# Nanobody designs against a Bacillaceae helix-turn-helix domain-containing protein

The target was a helix-turn-helix domain-containing protein from Bacillaceae.

Target sequence: MTKFVFANVDELREFMDKEVITTSEAIEIIGCSRQNLKQLVDHKTLNPIKSTNRDRLFLRKDIEGYKKKR

Starting nanobody, numbered sequentially along the chain: QVQLVESGGGLVQTGDSLRLSCAASGRTSDILLMGWFRQAPGKERELVAAIFETSDVKYYADFAKGRFTISRDNAKNMLYLRMSSLKPEDTAVYYCAAVVITFRGGRKKTYFYWGQGTQVTVSS

The predicted pose of the binder on its target:
Amino acid sequence: MTKFVFANVDELREFMDKEVITTSEAIEIIGCSRQNLKQLVDHKTLNPIKSTNRDRLFLRKDIEGYKKKR
Amino acid sequence: QVQLVESGGGLVQTGDSLRLSCAASGRTSDILLMGWFRQAPGKERELVAAIFETSDVKYYADFAKGRFTISRDNAKNMLYLRMSSLKPEDTAVYYCAAVVITFRGGRKKTYFYWGQGTQVTVSS
Repeated sequence: MTKFVFANVDELREFMDKEVITTSEAIEIIGCSRQNLKQLVDHKTLNPIKSTNRDRLFLRKDIEGYKKKR
Repeated sequence: QVQLVESGGGLVQTGDSLRLSCAASGRTSDILLMGWFRQAPGKERELVAAIFETSDVKYYADFAKGRFTISRDNAKNMLYLRMSSLKPEDTAVYYCAAVVITFRGGRKKTYFYWGQGTQVTVSS
């Protein structure tokens, strides 16, 4: 219930570890291909919170929200 | 590596406003989230506010809601905390923090970087 209100360093670390997910984690949750996920990002259906040279990072809630609507 | 330097602390009166600044340097493109924490003597370091690299996702501690505003200037790699309606209970060292997620051996790893802290003292 209060997972988005983190009061200290340990809770923020746990939040980041759990709630910020990679492309590989996102495709497993949705049940889609990497190509499909790329299309969702390109069309702005899903918006990563960060893109690095090695990966895209997403909020878990955004990915799970997409899965529920699908 | 990320380096963080806070400024803007000082001695103020109850009811005053104060703006803290945090200059980030180094590998700032790796920063995912920045935030302000505070620590009063004998107490645990606690969250004040946090913001993702995008300005749309912000978090505030309950004591900060309605009084404090976190903001970020991406062009300057600056993080700000505007504090208003200050109370003696807000007296603490305020720390800027940056959170980076990296990959080592294919595993996601979360790292924190901290500034030196800036003292805020609110007198009655």

All structures and binding outcomes reported here were computed predictions, with no measured affinities behind them.

## 1. L32V+Y59F

For the L32V+Y59F variant, predicted affinity rose relative to the starting design. In CDR1, L32 had lain against target M16, V20, I49, K50 and L57, whereas the shorter valine retained only M16. In CDR2, Y59 had contacted target F6, and F59 reached target F4 as well. Removing the hydroxyl may have suited these aromatic neighbours, although neither edit was tested alone. This design became the running best.

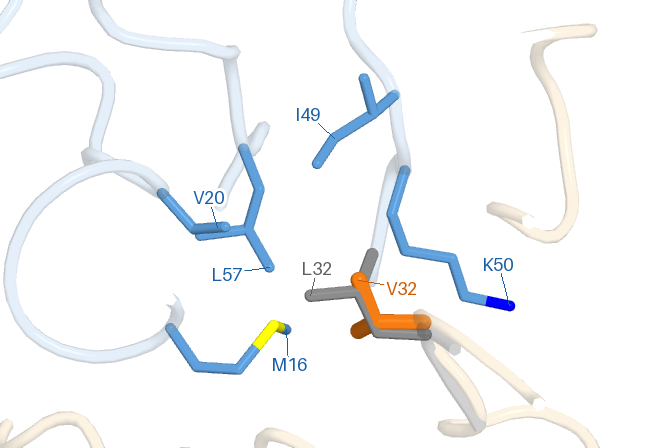
L32V is shown with target M16, V20, I49, K50 and L57, with the old side chain gray, the new one orange and target residues blue. These views use one predicted model apiece and draw its polar contacts as dashes; a bond that most other predictions lack is treated as absent in the text.

## 2. F103L

Introduced into this binder, F103L was a neutral change for predicted binding. The CDR3 phenylalanine had covered target T22, R54 and D55, while leucine kept only D55. The ring's extra reach over this polar surface apparently added little. The edit was not kept.

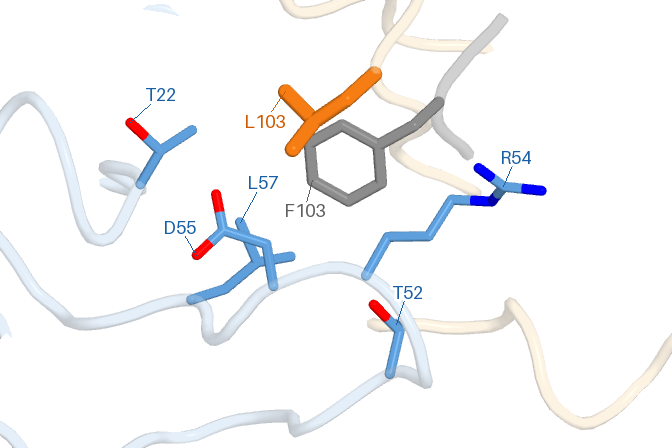
F103L is shown with target T22, T52, R54, D55 and L57.

## 3. F52W+F112S

Here F52W+F112S lowered predicted binding sharply. In CDR2, tryptophan exchanged target F15 for M16 while remaining against V20, I49 and L59. In CDR3, F112 had rested on the target helix at V9, L12 and R13, but serine only grazed V9 and R13. Framework F37 also lost target N8 and V9. Stripping a ring from a largely nonpolar helix face was a plausible cost, though this design could not separate the edits. Both were discarded.

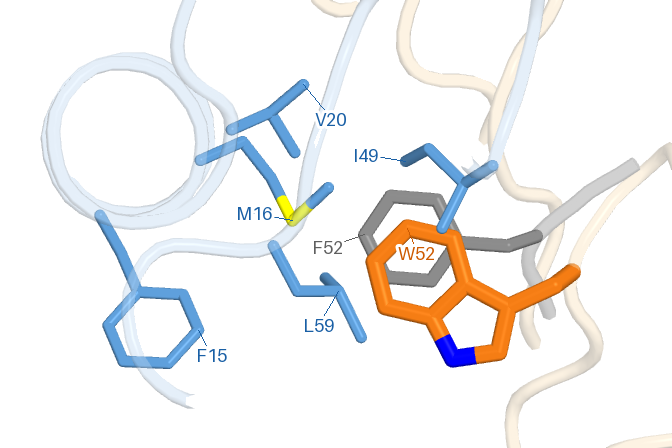
F52W is shown with target F15, M16, V20, I49 and L59.

## 4. L33W+F52Y+T54R+I101F

Modelled affinity fell steeply for the L33W+F52Y+T54R+I101F variant. W33 in CDR1 kept the leucine's partners, target L12 and M16, while Y52 gave up target F15 and V20 for M16. Binder R54 in CDR2 hydrogen-bonded to the backbone of target P48, where threonine had bonded to I49. F101 in CDR3 added target M16 to V20 and L57.

With larger side chains converging on target M16, crowding may have shifted the binder. Consistent with this, framework L47 lost its backbone hydrogen bond to target A7. The running best was unchanged.

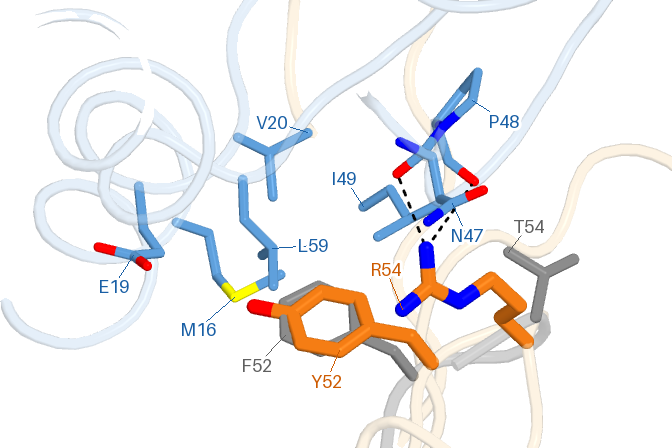
F52Y and T54R are shown with target M16, E19, V20, N47, P48, I49 and L59.

## 5. S55V

Introduced alone, S55V was an improvement for predicted binding. The CDR2 serine had made no persistent contact with the target, whereas valine settled against target I49. A small branched hydrocarbon probably helped by shielding this nonpolar strand residue from water. The edit was carried forward.

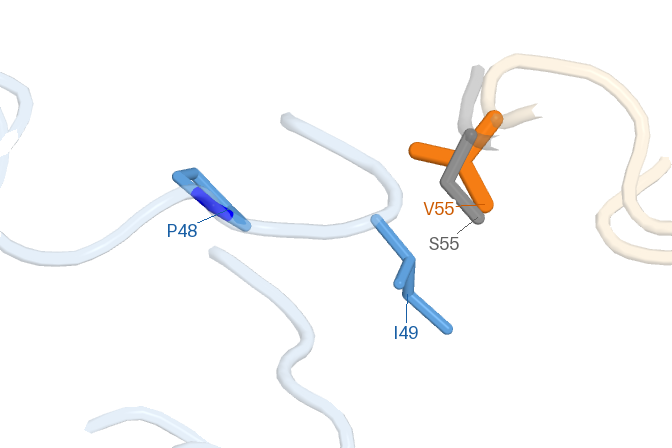
S55V is shown with target P48 and I49.

## 6. F52W

Here F52W lowered computed binding. Tryptophan kept the phenylalanine's contacts with target F15, V20, I49 and L59 and added M16. However, binder V55 lost target I49, V32 moved from target M16 to K50, and F112 lost target V9. The larger ring seemed to gain contact at its neighbours' expense, and it was not kept. The loss was smaller than in design 3, suggesting that F112S had added to that earlier decline.

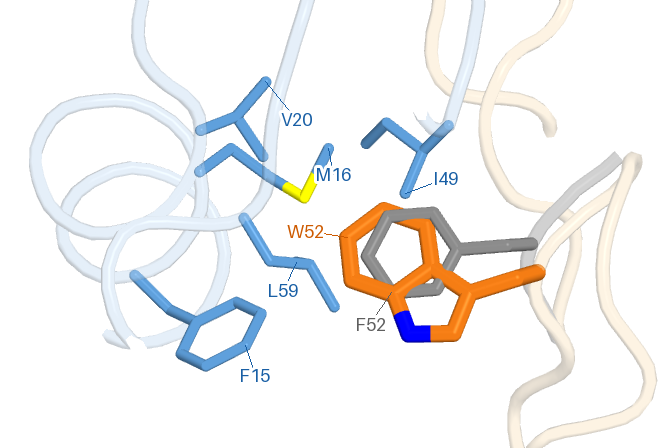
F52W is shown on its own with target F15, M16, V20, I49 and L59.

## 7. T54E

For the T54E variant, predicted affinity rose above that of the running best. Threonine had hydrogen-bonded to the backbone of target I49. Glutamate instead lay along target K50, formed a salt bridge with it and hydrogen-bonded to the backbone of target S51. Its length and negative charge appeared well matched to this lysine-bearing strand. The design became the running best.

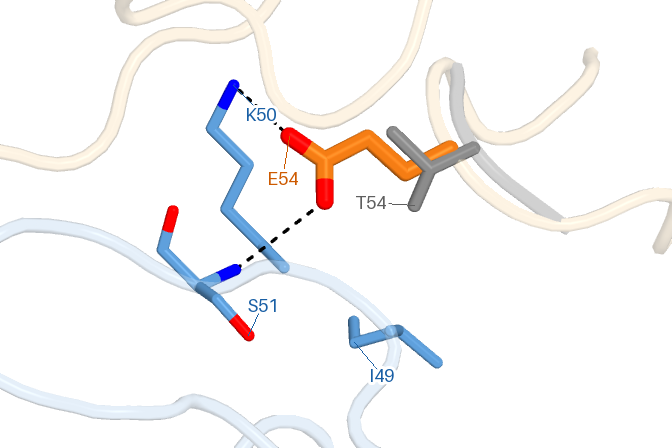
T54E is shown with target I49, K50 and S51.

## 8. F52L+F59Y

In this binder, F52L+F59Y was neutral for modelled binding. L52 kept target I49 but lacked the ring's contacts with target F15 and L59. Binder Y59 touched target V5 and F6, where phenylalanine had touched F4, F6 and F15. Elsewhere, binder L33 gained target L12, A50 gained target F6 and I101 gained target M16, which may have offset the losses. Neither edit was adopted.

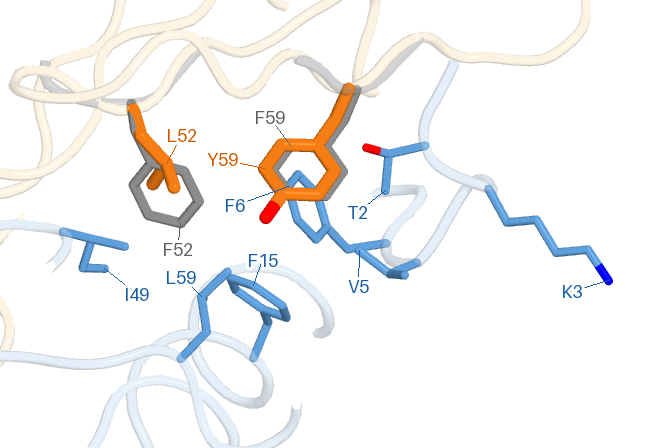
F59Y and F52L are shown with target T2, K3, V5, F6, F15, I49 and L59.

## 9. I31W

Here I31W reduced predicted binding. This CDR1 position hydrogen-bonded to target K50 through its backbone both before and after the edit, and the large ring found no partner. Binder L33 lost target M16 and F37 lost target N8, while I101 gained target M16. The local contacts did not explain the decline, so the effect may have been indirect. I31 was retained.

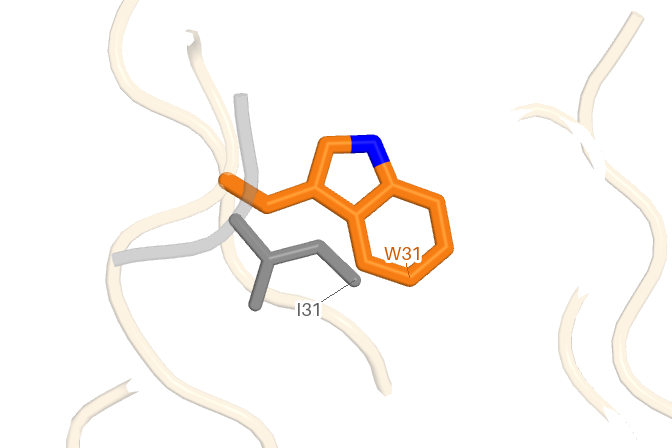
I31W is shown, with no target residue close enough to be drawn.

## 10. F52L

For the F52L variant, computed affinity stayed level with the running best. As in design 8, leucine kept target I49 and gave up target F15 and L59, while binder L33 and A50 gained target L12 and F6, respectively. An aromatic ring thus seemed dispensable at position 52, and the similar result without F59Y suggested that edit had mattered little. The running best was unchanged.

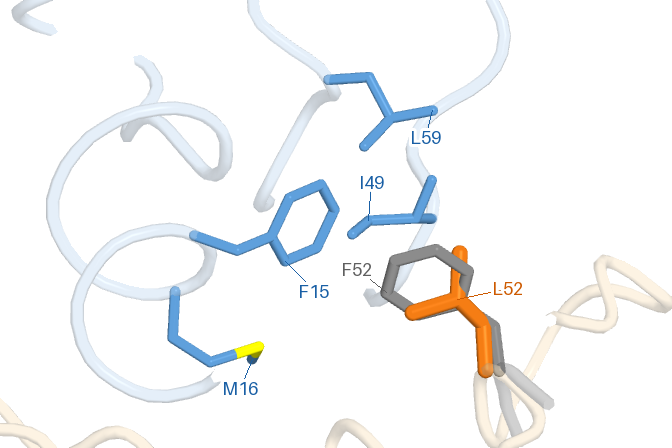
F52L is shown with target F15, M16, I49 and L59.

## 11. F52L+E53W+F59Q+T110V

Introduced together, F52L+E53W+F59Q+T110V improved predicted binding. L52 contacted target F4 and I49. Q59 traded the ring's contacts with target F6 and F15 for hydrogen bonds to the backbone of V5 and F6, and lay against F4 and V5. Binder L33 and A50 now covered target F6. In CDR3, V110 kept target M16 but lost the threonine's hydrogen bond to D17. Position 53 in CDR2 had no lasting target contact as either residue.

A glutamine amide suits exposed loop backbone and offered a plausible explanation. However, F52L had been neutral alone and the other edits were not isolated, so none could be credited individually. All four were carried forward.

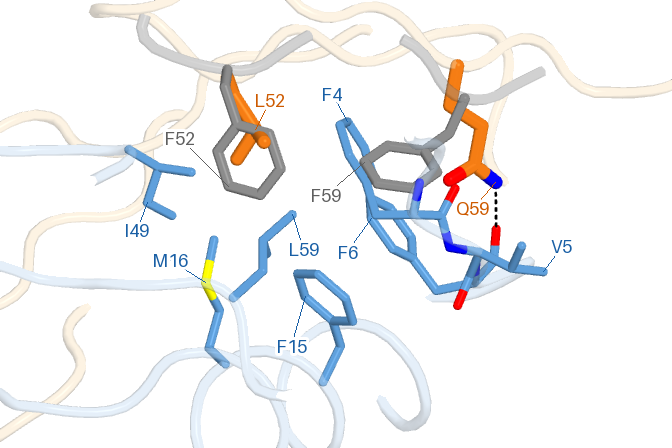
F59Q and F52L are shown with target F4, V5, F6, F15, M16, I49 and L59.

## 12. D30T+L33F+L52P+F112N

Here D30T+L33F+L52P+F112N lowered modelled binding by a wide margin. Position 30 in CDR1 only skimmed target K50 as either residue. F33 kept target F6, L12 and M16 but lost F4, and P52 kept target F4 but lost I49. N112 scarcely reached target L12, where phenylalanine had covered L12 and R13. Nonpolar contact therefore thinned in several places at once, which probably contributed. The edits were discarded.

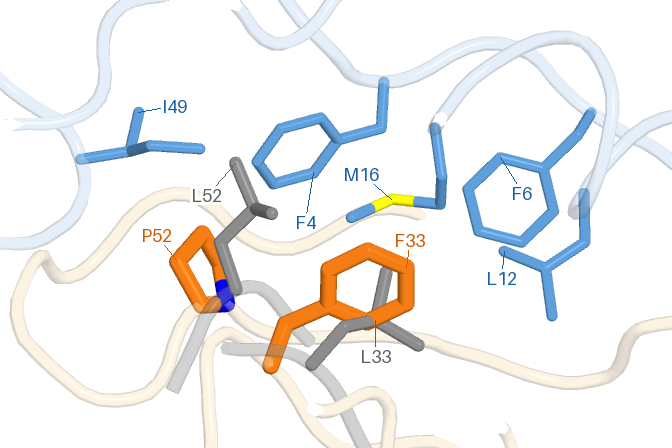
L33F and L52P are shown with target F4, F6, L12, M16 and I49.

## 13. L52P

For the L52P variant, predicted affinity fell relative to the running best. Proline again lost target I49 while keeping F4, and binder L33 lost target F6 and L12. A new hydrogen bond from Q59 to the backbone of target F4 did not make up the difference. Proline's short reach and constrained backbone may both have contributed, and L52 was retained. The steeper fall in design 12 implied an additional cost among its other edits.

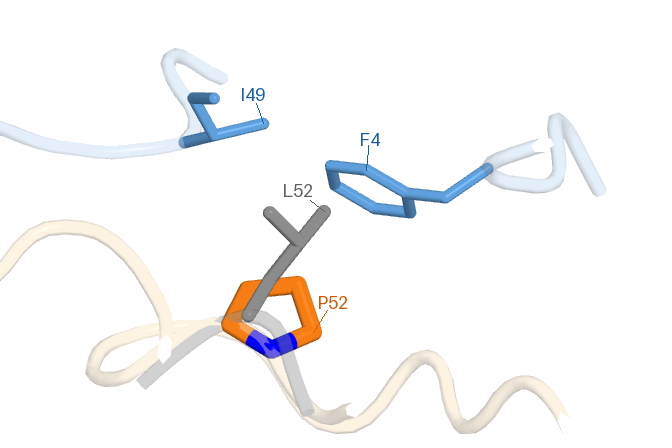
L52P is shown with target F4 and I49.

## 14. I31V+V32E

Introduced into this binder, I31V+V32E was a major setback for predicted binding. V31 lost the backbone hydrogen bond to target K50. V32 had sat loosely near target M16, I49, K50 and L57, whereas E32 pressed against K50 and L57 and formed a salt bridge with K50. Binder E54 lost its own bridge to that lysine, so the new charge appeared to displace an existing interaction while sitting in largely nonpolar surroundings. Neither edit was tested alone or kept.

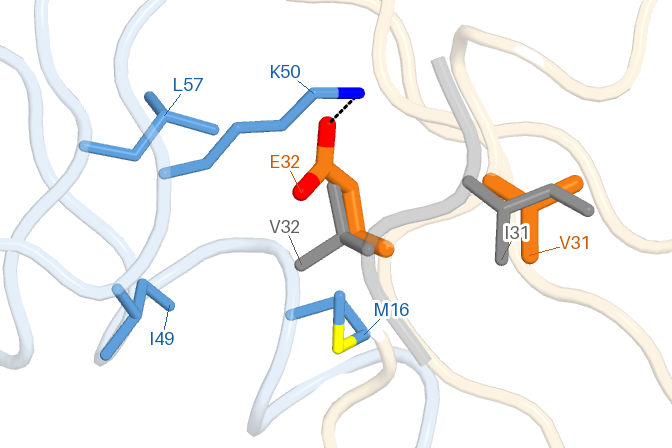
V32E and I31V are shown with target M16, I49, K50 and L57.

## 15. S29G+V32Q+E54H+V110L

Here S29G+V32Q+E54H+V110L greatly lowered computed binding. G29 in CDR1 preserved the backbone hydrogen bond to target K50, Q32 contacted target L57, and L110 added target D17 to M16. H54 still touched target K50 but lacked both the salt bridge and the hydrogen bond to target S51. Binder I31 also lost its bond to K50, and L52 lost target I49. A looser hold on this strand was a likely cause, though no single edit was isolated. The running best stood.

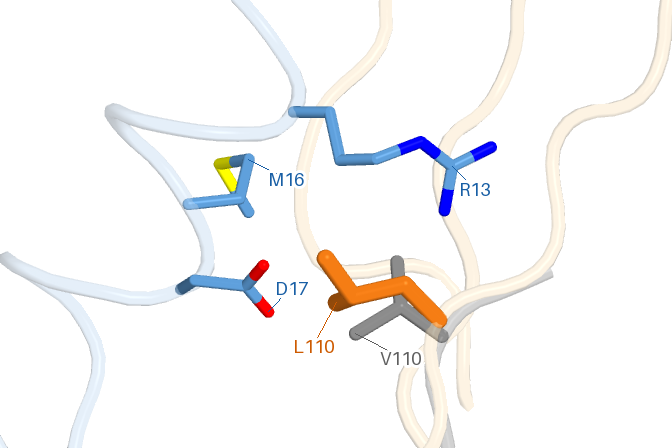
V110L is shown with target R13, M16 and D17.

## 16. S29T+V57I

For the S29T+V57I variant, expected affinity stayed level with the running best. T29 kept the hydrogen bond to target K50, which came from the binder's backbone. I57 in CDR2 rested on target F4 as valine had. These conservative edits left the contacts intact and were not adopted.

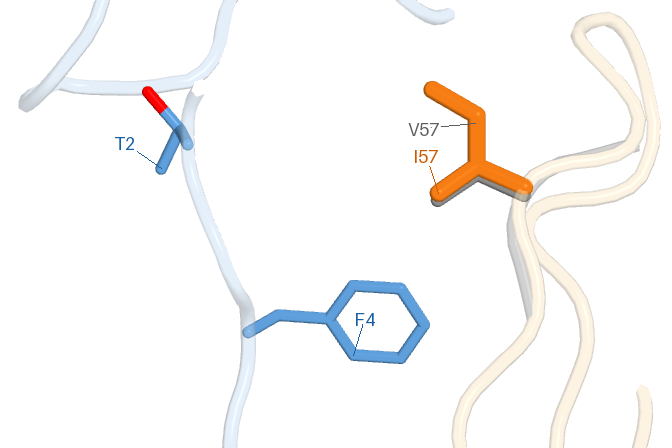
V57I is shown with target T2 and F4.

## 17. V55T+V57L+F103A+K108F

Introduced together, V55T+V57L+F103A+K108F was a severe setback for modelled binding. Binder L57 stayed on target F4, but T55 all but lost target I49. F103 had covered target T22, R54, D55 and L57, whereas alanine only brushed R54 and D55. In CDR3, K108 had hydrogen-bonded to the backbone of target M16, D17 and V20, and phenylalanine replaced this with contact on T22. Lysine's ammonium group suits backbone carbonyls at a helix end, a role the ring cannot fill. Any of these losses could have contributed, and the edits were discarded.

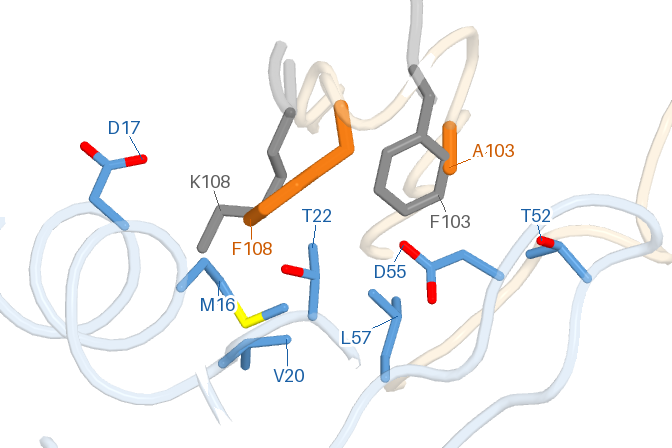
K108F and F103A are shown with target M16, D17, V20, T22, T52, D55 and L57.

## Best design and the target's preferences

Design 11 was the best overall. It differed from the start by L32V+F52L+E53W+T54E+S55V+Y59Q+T110V, had a confidently modelled interface and was predicted to bind far better.

Final sequence: QVQLVESGGGLVQTGDSLRLSCAASGRTSDIVLMGWFRQAPGKERELVAAILWEVDVKQYADFAKGRFTISRDNAKNMLYLRMSSLKPEDTAVYYCAAVVITFRGGRKKVYFYWGQGTQVTVSS

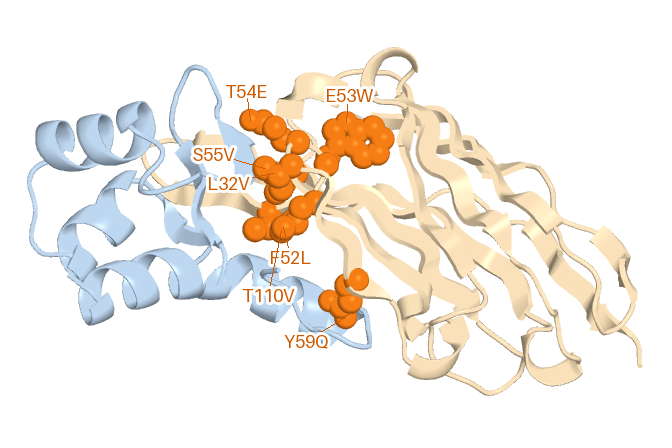
The final complex is shown with the target pale blue, the binder pale orange and side chains that differ from the start as orange spheres.

The predictions favored nonpolar cover for target F4, F6, V9, L12, M16 and I49. Binder L33, F37, V99, V110, F112 and W114 covered the helix, while L47, A50 and V57 met the N-terminal loop. Valine was favored over serine at binder position 55, beside target I49. Position 52 accepted leucine or phenylalanine, and position 103 accepted either on an earlier design.

Among polar contacts, the predictions most clearly favored glutamate at binder position 54, paired with target K50. The best design also used Q59 and K108 to bond to target backbone, along with backbone bonds from binder S29 and I31 to target K50 and from L47 to target A7.

The predictions disfavored tryptophan at binder positions 31 and 52 and proline at 52. On weaker evidence from combined edits, they also argued against polar side chains at 32 and 112, larger rings crowded around target M16, and removal of K108.